Review of a nanobody designed against an HTH merR-type domain-containing protein from Phycisphaerae

Target sequence: MLTDNVIPRLTTPGVIARRLGQPLHRVLYVLRTRSYISPVAKAGTLRLYDSDAVSAVEQELVAIDAGNNGRDQGRSGKGDKK

Starting nanobody: QVQLQESGGGLVQPGGSLRLSCAASGSIASFDLLGWYRQDPGKGRELVALIVSSGDASYAGSVKGRFTISRDNAKNTVYLEMSSLKPEDTAVYYCNAYEEDGGEYSPAFWGQGTQVTVSS

Predicted complex (target, then binder):
């Protein structure tokens, strides 16, 4: 899985959000709702994630945006879902 | 700025138990995140267990239920208690302390490793 030349850094949801250029609340939503994305360590409210989790969060946000934009033939700059 | 020294490795039969120790030259109380990694011959280092300052621990799936990480800040020592050992647990085990900066933890300090061999 990991190569012997690189041991991954561990990060917090705030750092994930900064790294992905995403609002923190979107990252927290993904981490809360996608149970397969597990922290590698916890301390009280602190949750630590590896680089696989960062990639998984990014992929989930892309999928969420694709679902939200599934109506984008009607993308007139507003939500037109009825 | 911490030196780590592992001990307690050795040869053990399948199903057996071992306790690894990692003595630190400085206070481990100042490190929020400590861990054990292992390295099979010809492979990269893989995470075995992590422990945070509160005592919460996380484990690789392959060792969960069989290994226990603990820390004793008064003795400046991290332990890995291994039970139900299997031949695939054969590896060099490394103790590690992470350096923290702004919510990011980098694997900065390593011991020299201790060999564990599980064989009949």
């Amino acid at each position: 899985m990991l190569t012997d030349n690189v041991i991954p850094r561990l990060t917090t949801p705030g750092v994930i959000a900064r790294r992905l250029g995403q609002p923190l609340h979107r990252v927290l939503y993904v981490l809360r709702t996608r149970s397969y994305i597990s922290p590698v360590a916890k301390a009280g409210t602190l949750r630590l994630y590896d680089s696989d989790a960062v990639s998984a969060v990014e992929q989930e946000l892309v999928a969420i945006d694709a679902g939200n934009n599934g109506r984008d033939q009607g993308r007139s700059g507003k939500g037109d879902k009825k | 700025q911490v030196q780590l020294q592992e001990s307690g490795g050795g040869l053990v039969q399948p199903g057996g138990s071992l306790r690894l120790s990692c003595a630190a030259s400085g206070s481990i109380a100042s490190f929020d995140l400590l861990g054990w990694y292992r390295q099979d011959p010809g492979k990269g280092r893989e995470l075995v267990a992590l422990i945070v300052s509160s005592g919460d621990a996380s484990y690789a799936g392959s060792v969960k239920g069989r290994f226990t990480i603990s820390r004793d800040n008064a003795k400046n020592t991290v332990y890995l208690e291994m039970s139900s050992l299997k031949p695939e647990d054969t590896a060099v085990y490394y103790c590690n302390a992470y350096e923290e900066d702004g919510g990011e933890y980098s694997p900065a300090f390593w011991g020299q490793g201790t060999q564990v061999t599980v064989s009949s």

The site centred on target strand residues Arg9, Leu10, Val40, Lys42 and Leu48, with Ile7 and Pro8 in a loop and Val15 and Arg19 on a helix. In the starting binder, CDR3 lay along target Ile7 to Leu10, CDR2 covered target Val40 to Ala43, CDR1 reached target Leu48, and framework Tyr37 and Trp110 met target Ile7. Numbering is sequential along each chain and follows no antibody scheme. Every structure and binding outcome here was computed rather than measured.

1. The binder bearing L50H/G103M was predicted to engage the target less tightly than the starting design. Leu50 in CDR2 had rested against target Val40, while Gly103 in CDR3 had grazed target Leu10 to Thr12 and Val15. A more polar residue at 50 or added bulk at 103 may have disturbed this fit, but the variant could not be placed reliably, and it was dropped.

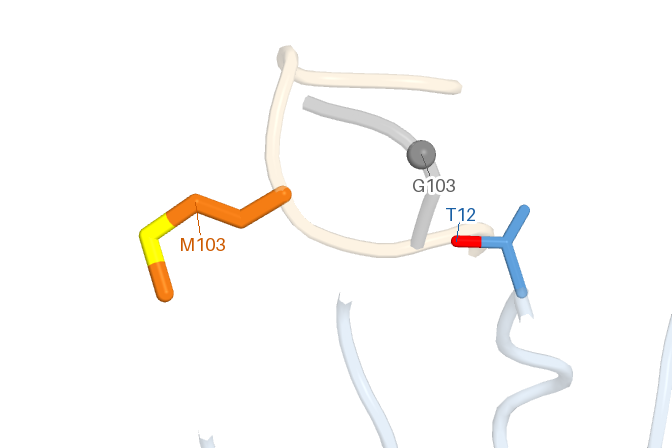
G103M near target Thr12, laid onto the earlier pose, with the old side chain gray, the new one orange and the target blue. These views use one predicted model apiece and draw its polar contacts as dashes; the discussion ignores those that don't recur across predictions.

2. For mutant L50H/G103M/Y105F, predicted binding was greatly diminished from the start, and no dependable complex emerged. Tyr105 in CDR3 had shared a backbone hydrogen bond with target Leu10 and leaned on target Leu48. Removing its hydroxyl was the only difference from variant 1 and appeared to deepen the loss in this setting, for reasons the contacts did not reveal.

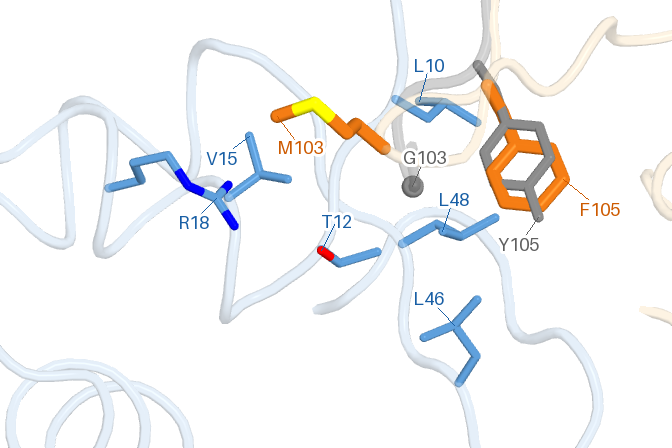
Y105F and G103M with target Leu10, Thr12, Val15, Arg18, Leu46 and Leu48.

3. Under L33F/L50V/V52F, the modelled interface became neither clearly stronger nor weaker. Phe33 in CDR1 kept target Leu48 and added Leu10, and Phe52 in CDR2 spread from target Ala43 to Lys42, Leu46 and Leu48. The binder's shorter Val50, however, lost target Val40. Gains and losses may have cancelled, despite further new contacts elsewhere, and the starting design was retained.

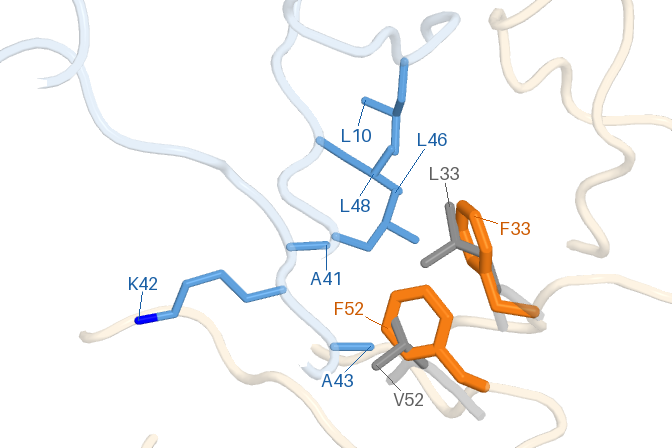
V52F and L33F with target Leu10, Ala41 to Ala43, Leu46 and Leu48.

4. With S54R/Y98F/E104H/S106L, the binder was expected to hold the target less tightly than the starting design, and its position was uncertain. In CDR3, Glu104 had formed salt bridges with target Arg9 and Arg19, and Tyr98 had lain against target Leu10. The binder's Ser54 and Ser106 had made only glancing contact. Losing a negative charge between two arginines was a plausible cause, though it was not tested alone.

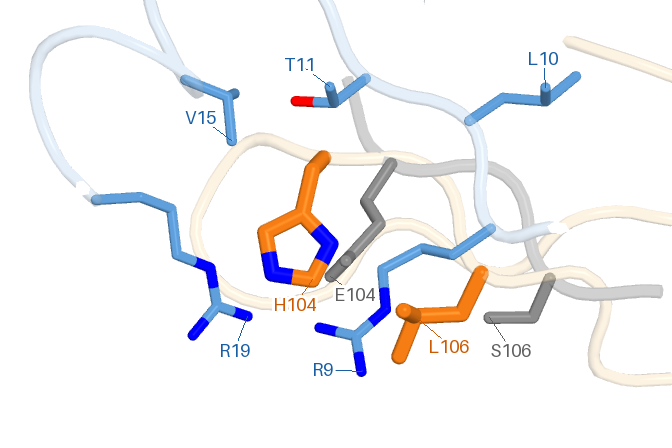
E104H and S106L with target Arg9, Leu10, Thr11, Val15 and Arg19.

5. Mutant Y98W/G103A showed diminished predicted binding relative to the start, with no trustworthy placement. Tryptophan may have been too large for the space Tyr98 filled beside target Leu10. Alternatively, alanine may have restricted a CDR3 bend that Gly103 had allowed.

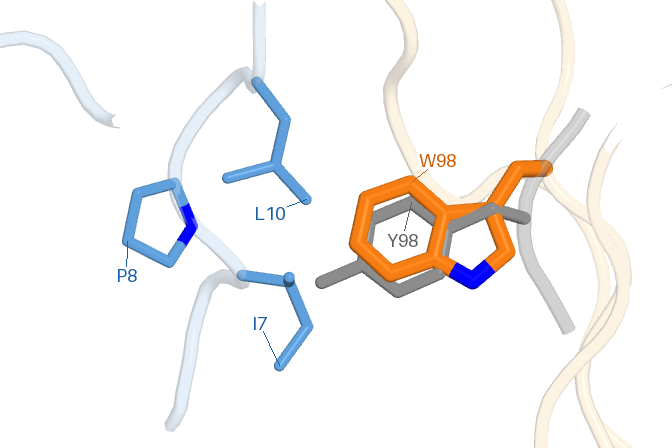
Y98W with target Ile7, Pro8 and Leu10.

6. Under S54G/Y105F/S106I/P107A, the computed interface became stronger, making this the best design so far. Pro107 in CDR3 had sat against target Ile7 and Arg9, whereas Ala107 met target Pro8 and hydrogen-bonded to it, backbone to backbone. Proline lacks an amide hydrogen, so its replacement probably allowed this pairing. Ile106 pressed on target Arg9, Phe105 kept the tyrosine's contacts, and Gly54 made no lasting contact. In the framework, Tyr37 and Trp110 shifted from target Ile7 to Pro8, and Leu47 reached target Val40. All four mutations were carried forward, their separate contributions unknown.

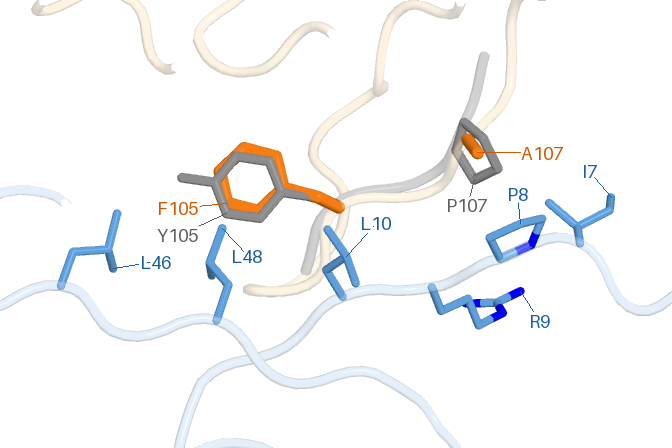
Y105F and P107A with target Ile7 to Leu10, Leu46 and Leu48.

7. The binder bearing L33I/E99R was predicted to engage the target more tightly than variant 6 and became the best design so far. Ile33 lay against target Leu48 as leucine had, and CDR3 position 99 had no persistent target contact before or after. Elsewhere, binder Asp56 gained a hydrogen bond to the backbone of target Gly44, and binder Glu104 gained one to target Thr11. The benefit may therefore have been indirect, through loop shape.

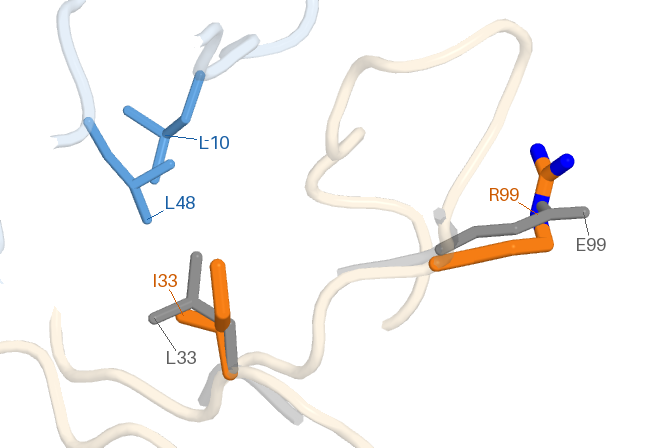
L33I and E99R with target Leu10 and Leu48.

8. For mutant L50H/S53G/G103M, predicted binding was enhanced over variant 7, and all three mutations entered the best design so far. His50 kept the leucine's contacts with target Val40 and Ala41, reached target Leu10, and hydrogen-bonded to the Val40 backbone, which a leucine side chain cannot do. Binder Ile33 also gained target Leu10. Met103 only brushed target Val15 and Arg18, and Gly53 in CDR2 made no stable contact. Since L50H/G103M had been unfavorable in variant 1, its effect apparently depended on S53G, the mutations accepted in between, or both.

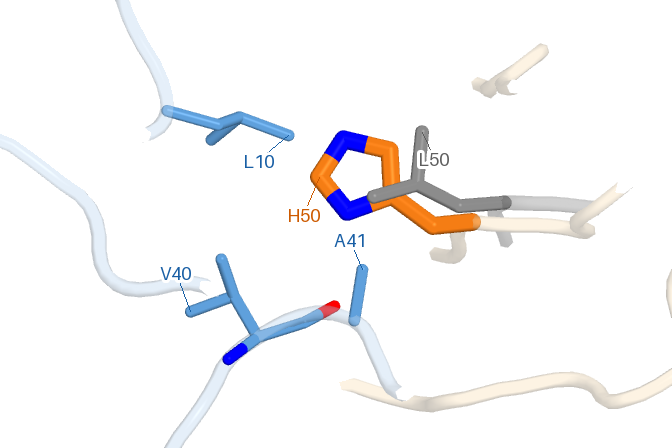
L50H with target Leu10, Val40 and Ala41.

9. Under S58R/I106L, the modelled interface became far weaker than that of variant 8, and its geometry was unresolved. Ser58 in CDR2 had skimmed target Val40 to Lys42, so arginine may have crowded that strand or been repelled by the lysine. Binder Ile106, by then resting on target Ile7, also lost the branching near the backbone that favors an extended chain.

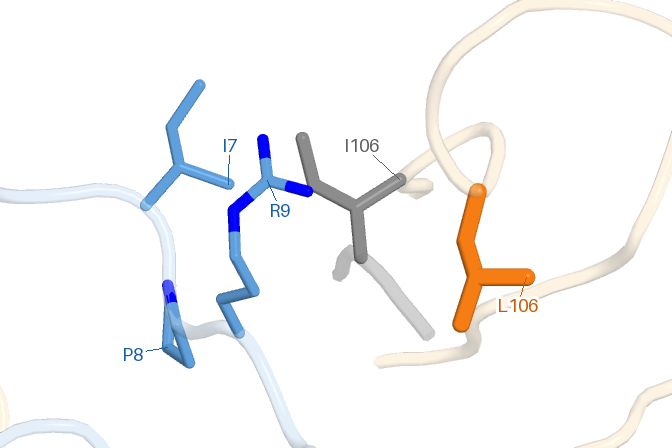
I106L, laid onto the earlier pose, with target Ile7, Pro8 and Arg9.

10. The binder carrying H50S/D101E was expected to engage far less tightly than variant 8 and had no reliable placement. Serine was probably too short to replace His50 against target Leu10, Val40 and Ala41. Asp101 in CDR3 had formed a salt bridge with target Arg9, and glutamate kept the charge but may have carried it out of position.

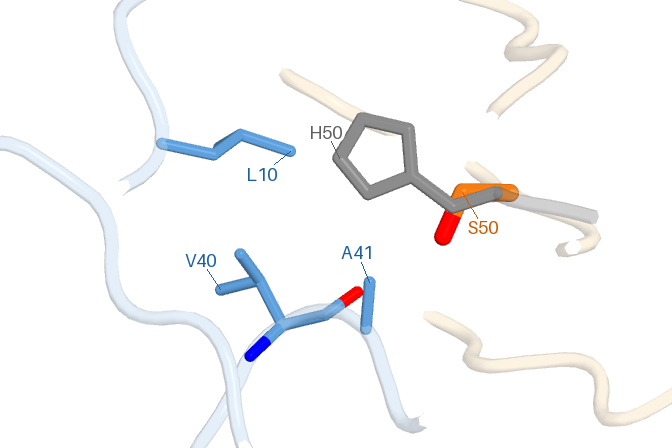
H50S, laid onto the earlier pose, with target Leu10, Val40 and Ala41.

11. In mutant V52D/I106M, computed binding was sharply diminished from variant 8, leaving no credible complex. Val52 had lightly touched target Ala41 and Lys42, and an aspartate there may have cost more in lost hydration than the lysine could repay. Flexible methionine may also have fitted target Ile7 less well than Ile106 had.

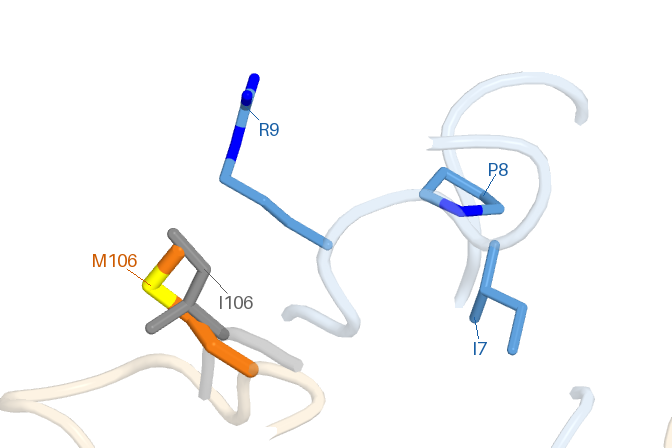
I106M with target Ile7, Pro8 and Arg9.

12. Under F31Y/H50L/D101T/M103Y, the predicted interface became much weaker than in variant 8, and the new contacts could not be read. The mutations removed both the His50 hydrogen bond to target Val40 and the Asp101 charge facing target Arg9. These seemed likelier causes than the changes to Phe31 in CDR1 and Met103, which had made little or no target contact.

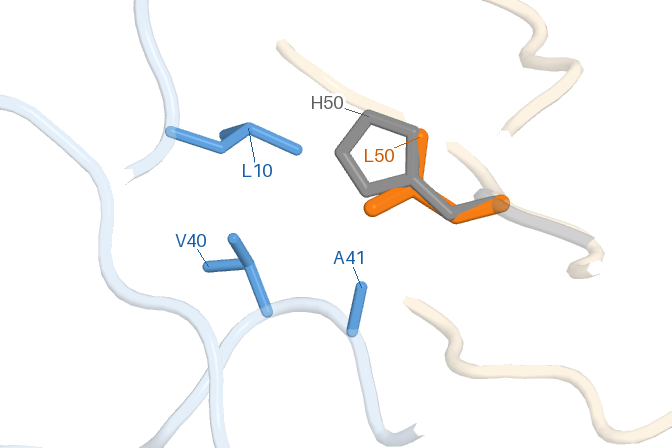
H50L, laid onto the earlier pose, with target Leu10, Val40 and Ala41.

13. The binder bearing D56G/Y98H/F105A/A107I was predicted to hold far less tightly than variant 8, in no well-defined orientation. Tyr98 had covered target Pro8 and Leu10, and Phe105 had covered target Leu48, so smaller residues probably left hydrophobic surface exposed. Isoleucine at 107 may have crowded the backbone pairing with target Pro8. Asp56 in CDR2 had only grazed target Lys42 and Gly44.

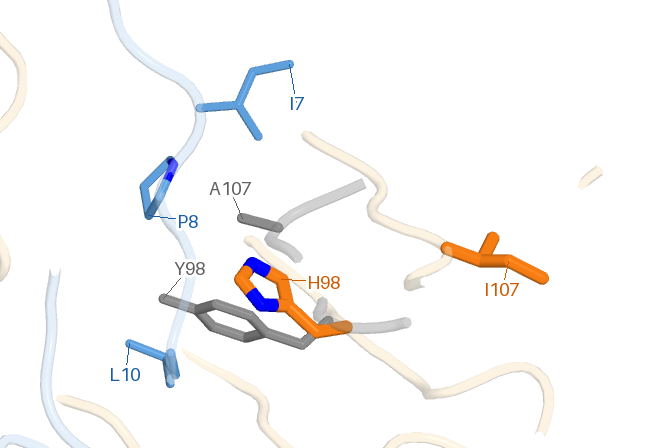
Y98H and A107I, laid onto the earlier pose, with target Ile7, Pro8 and Leu10.

14. For mutant Y98A/D101N/E104V/F105R, modelled binding was greatly diminished from variant 8, with no dependable structure. CDR3 lost the rings that had met target Pro8, Leu10 and Leu48, along with the acids paired with target Arg9 and Arg19. It also gained a positive charge beside target leucines. Any of these changes could have contributed.

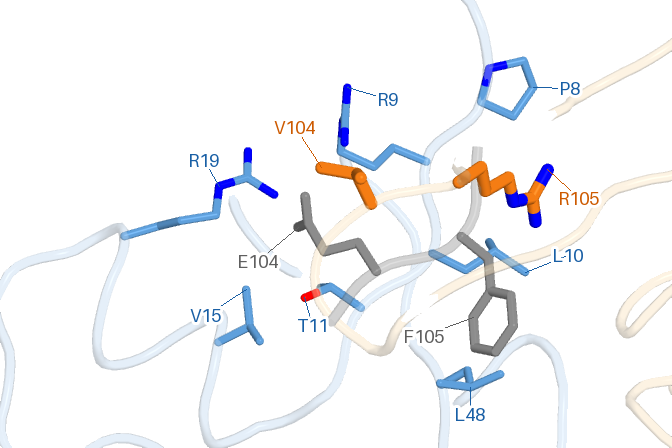
E104V and F105R, laid onto the earlier pose, with target Pro8 to Thr11, Val15, Arg19 and Leu48.

15. Under I33Y/H50G/E104Y/A107I, the computed interface became far weaker than that of variant 8, and the binder's position was unclear. Glycine left no side chain to meet target Val40, and tyrosine could not reproduce the salt bridges of binder Glu104. Larger residues at 33 and 107 may also have clashed with target Leu10 and Pro8, respectively.

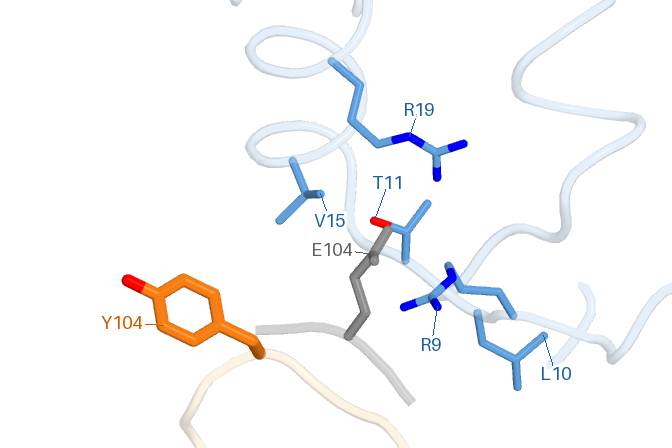
E104Y, laid onto the earlier pose, with target Arg9 to Thr11, Val15 and Arg19.

16. The binder bearing E104D/F105I was predicted to engage much less tightly than variant 8 and could not be positioned with confidence. Charge and hydrophobicity were both conserved, which suggested that length or shape mattered. Aspartate may have been too short to span target Arg9, Thr11 and Arg19 as Glu104 had, or isoleucine may have fitted target Leu48 less well than Phe105.

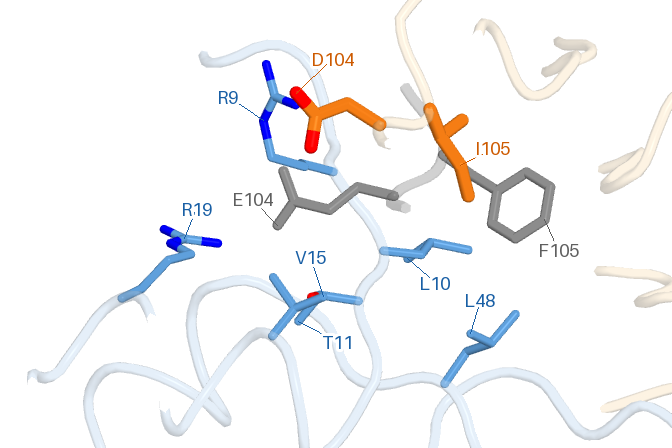
E104D and F105I with target Arg9 to Thr11, Val15, Arg19 and Leu48.

The best design overall was variant 8, carrying L33I/L50H/S53G/S54G/E99R/G103M/Y105F/S106I/P107A. It was predicted to bind far better than the starting design, although confidence in its interface was only moderate.

Final nanobody: QVQLQESGGGLVQPGGSLRLSCAASGSIASFDILGWYRQDPGKGRELVAHIVGGGDASYAGSVKGRFTISRDNAKNTVYLEMSSLKPEDTAVYYCNAYREDGMEFIAAFWGQGTQVTVSS

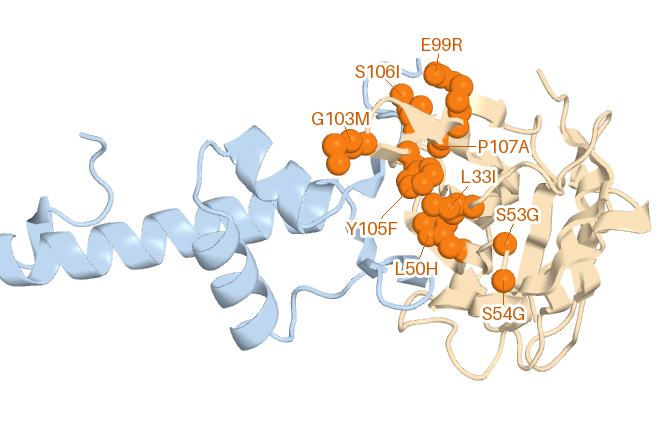
The final complex, with the target pale blue, the binder pale orange and side chains that differ from the start as orange spheres.

The predictions favored a CDR3 that paired its backbone with target Leu10 and Pro8 through an aromatic residue at 105 and a small one at 107, with Ile106 between them on target Ile7. They also favored acids facing the target's arginines: Asp101 for Arg9, and the longer Glu104 for both Arg9 and Arg19. Binder Ile33, Tyr37, Leu47, Tyr98 and Trp110 supplied hydrophobic cover for target Pro8, Leu10 and Val40. Binder His50 combined packing with a hydrogen bond to the target backbone, but was favored only in the later background.

The predictions argued against shortening or neutralizing binder position 104, giving up Tyr98 or the ring at 105, replacing His50 or Ile106 once established, enlarging 107, and placing aspartate at 52 or arginine at 58. Because these mutations came in groups, each caution remained an inference.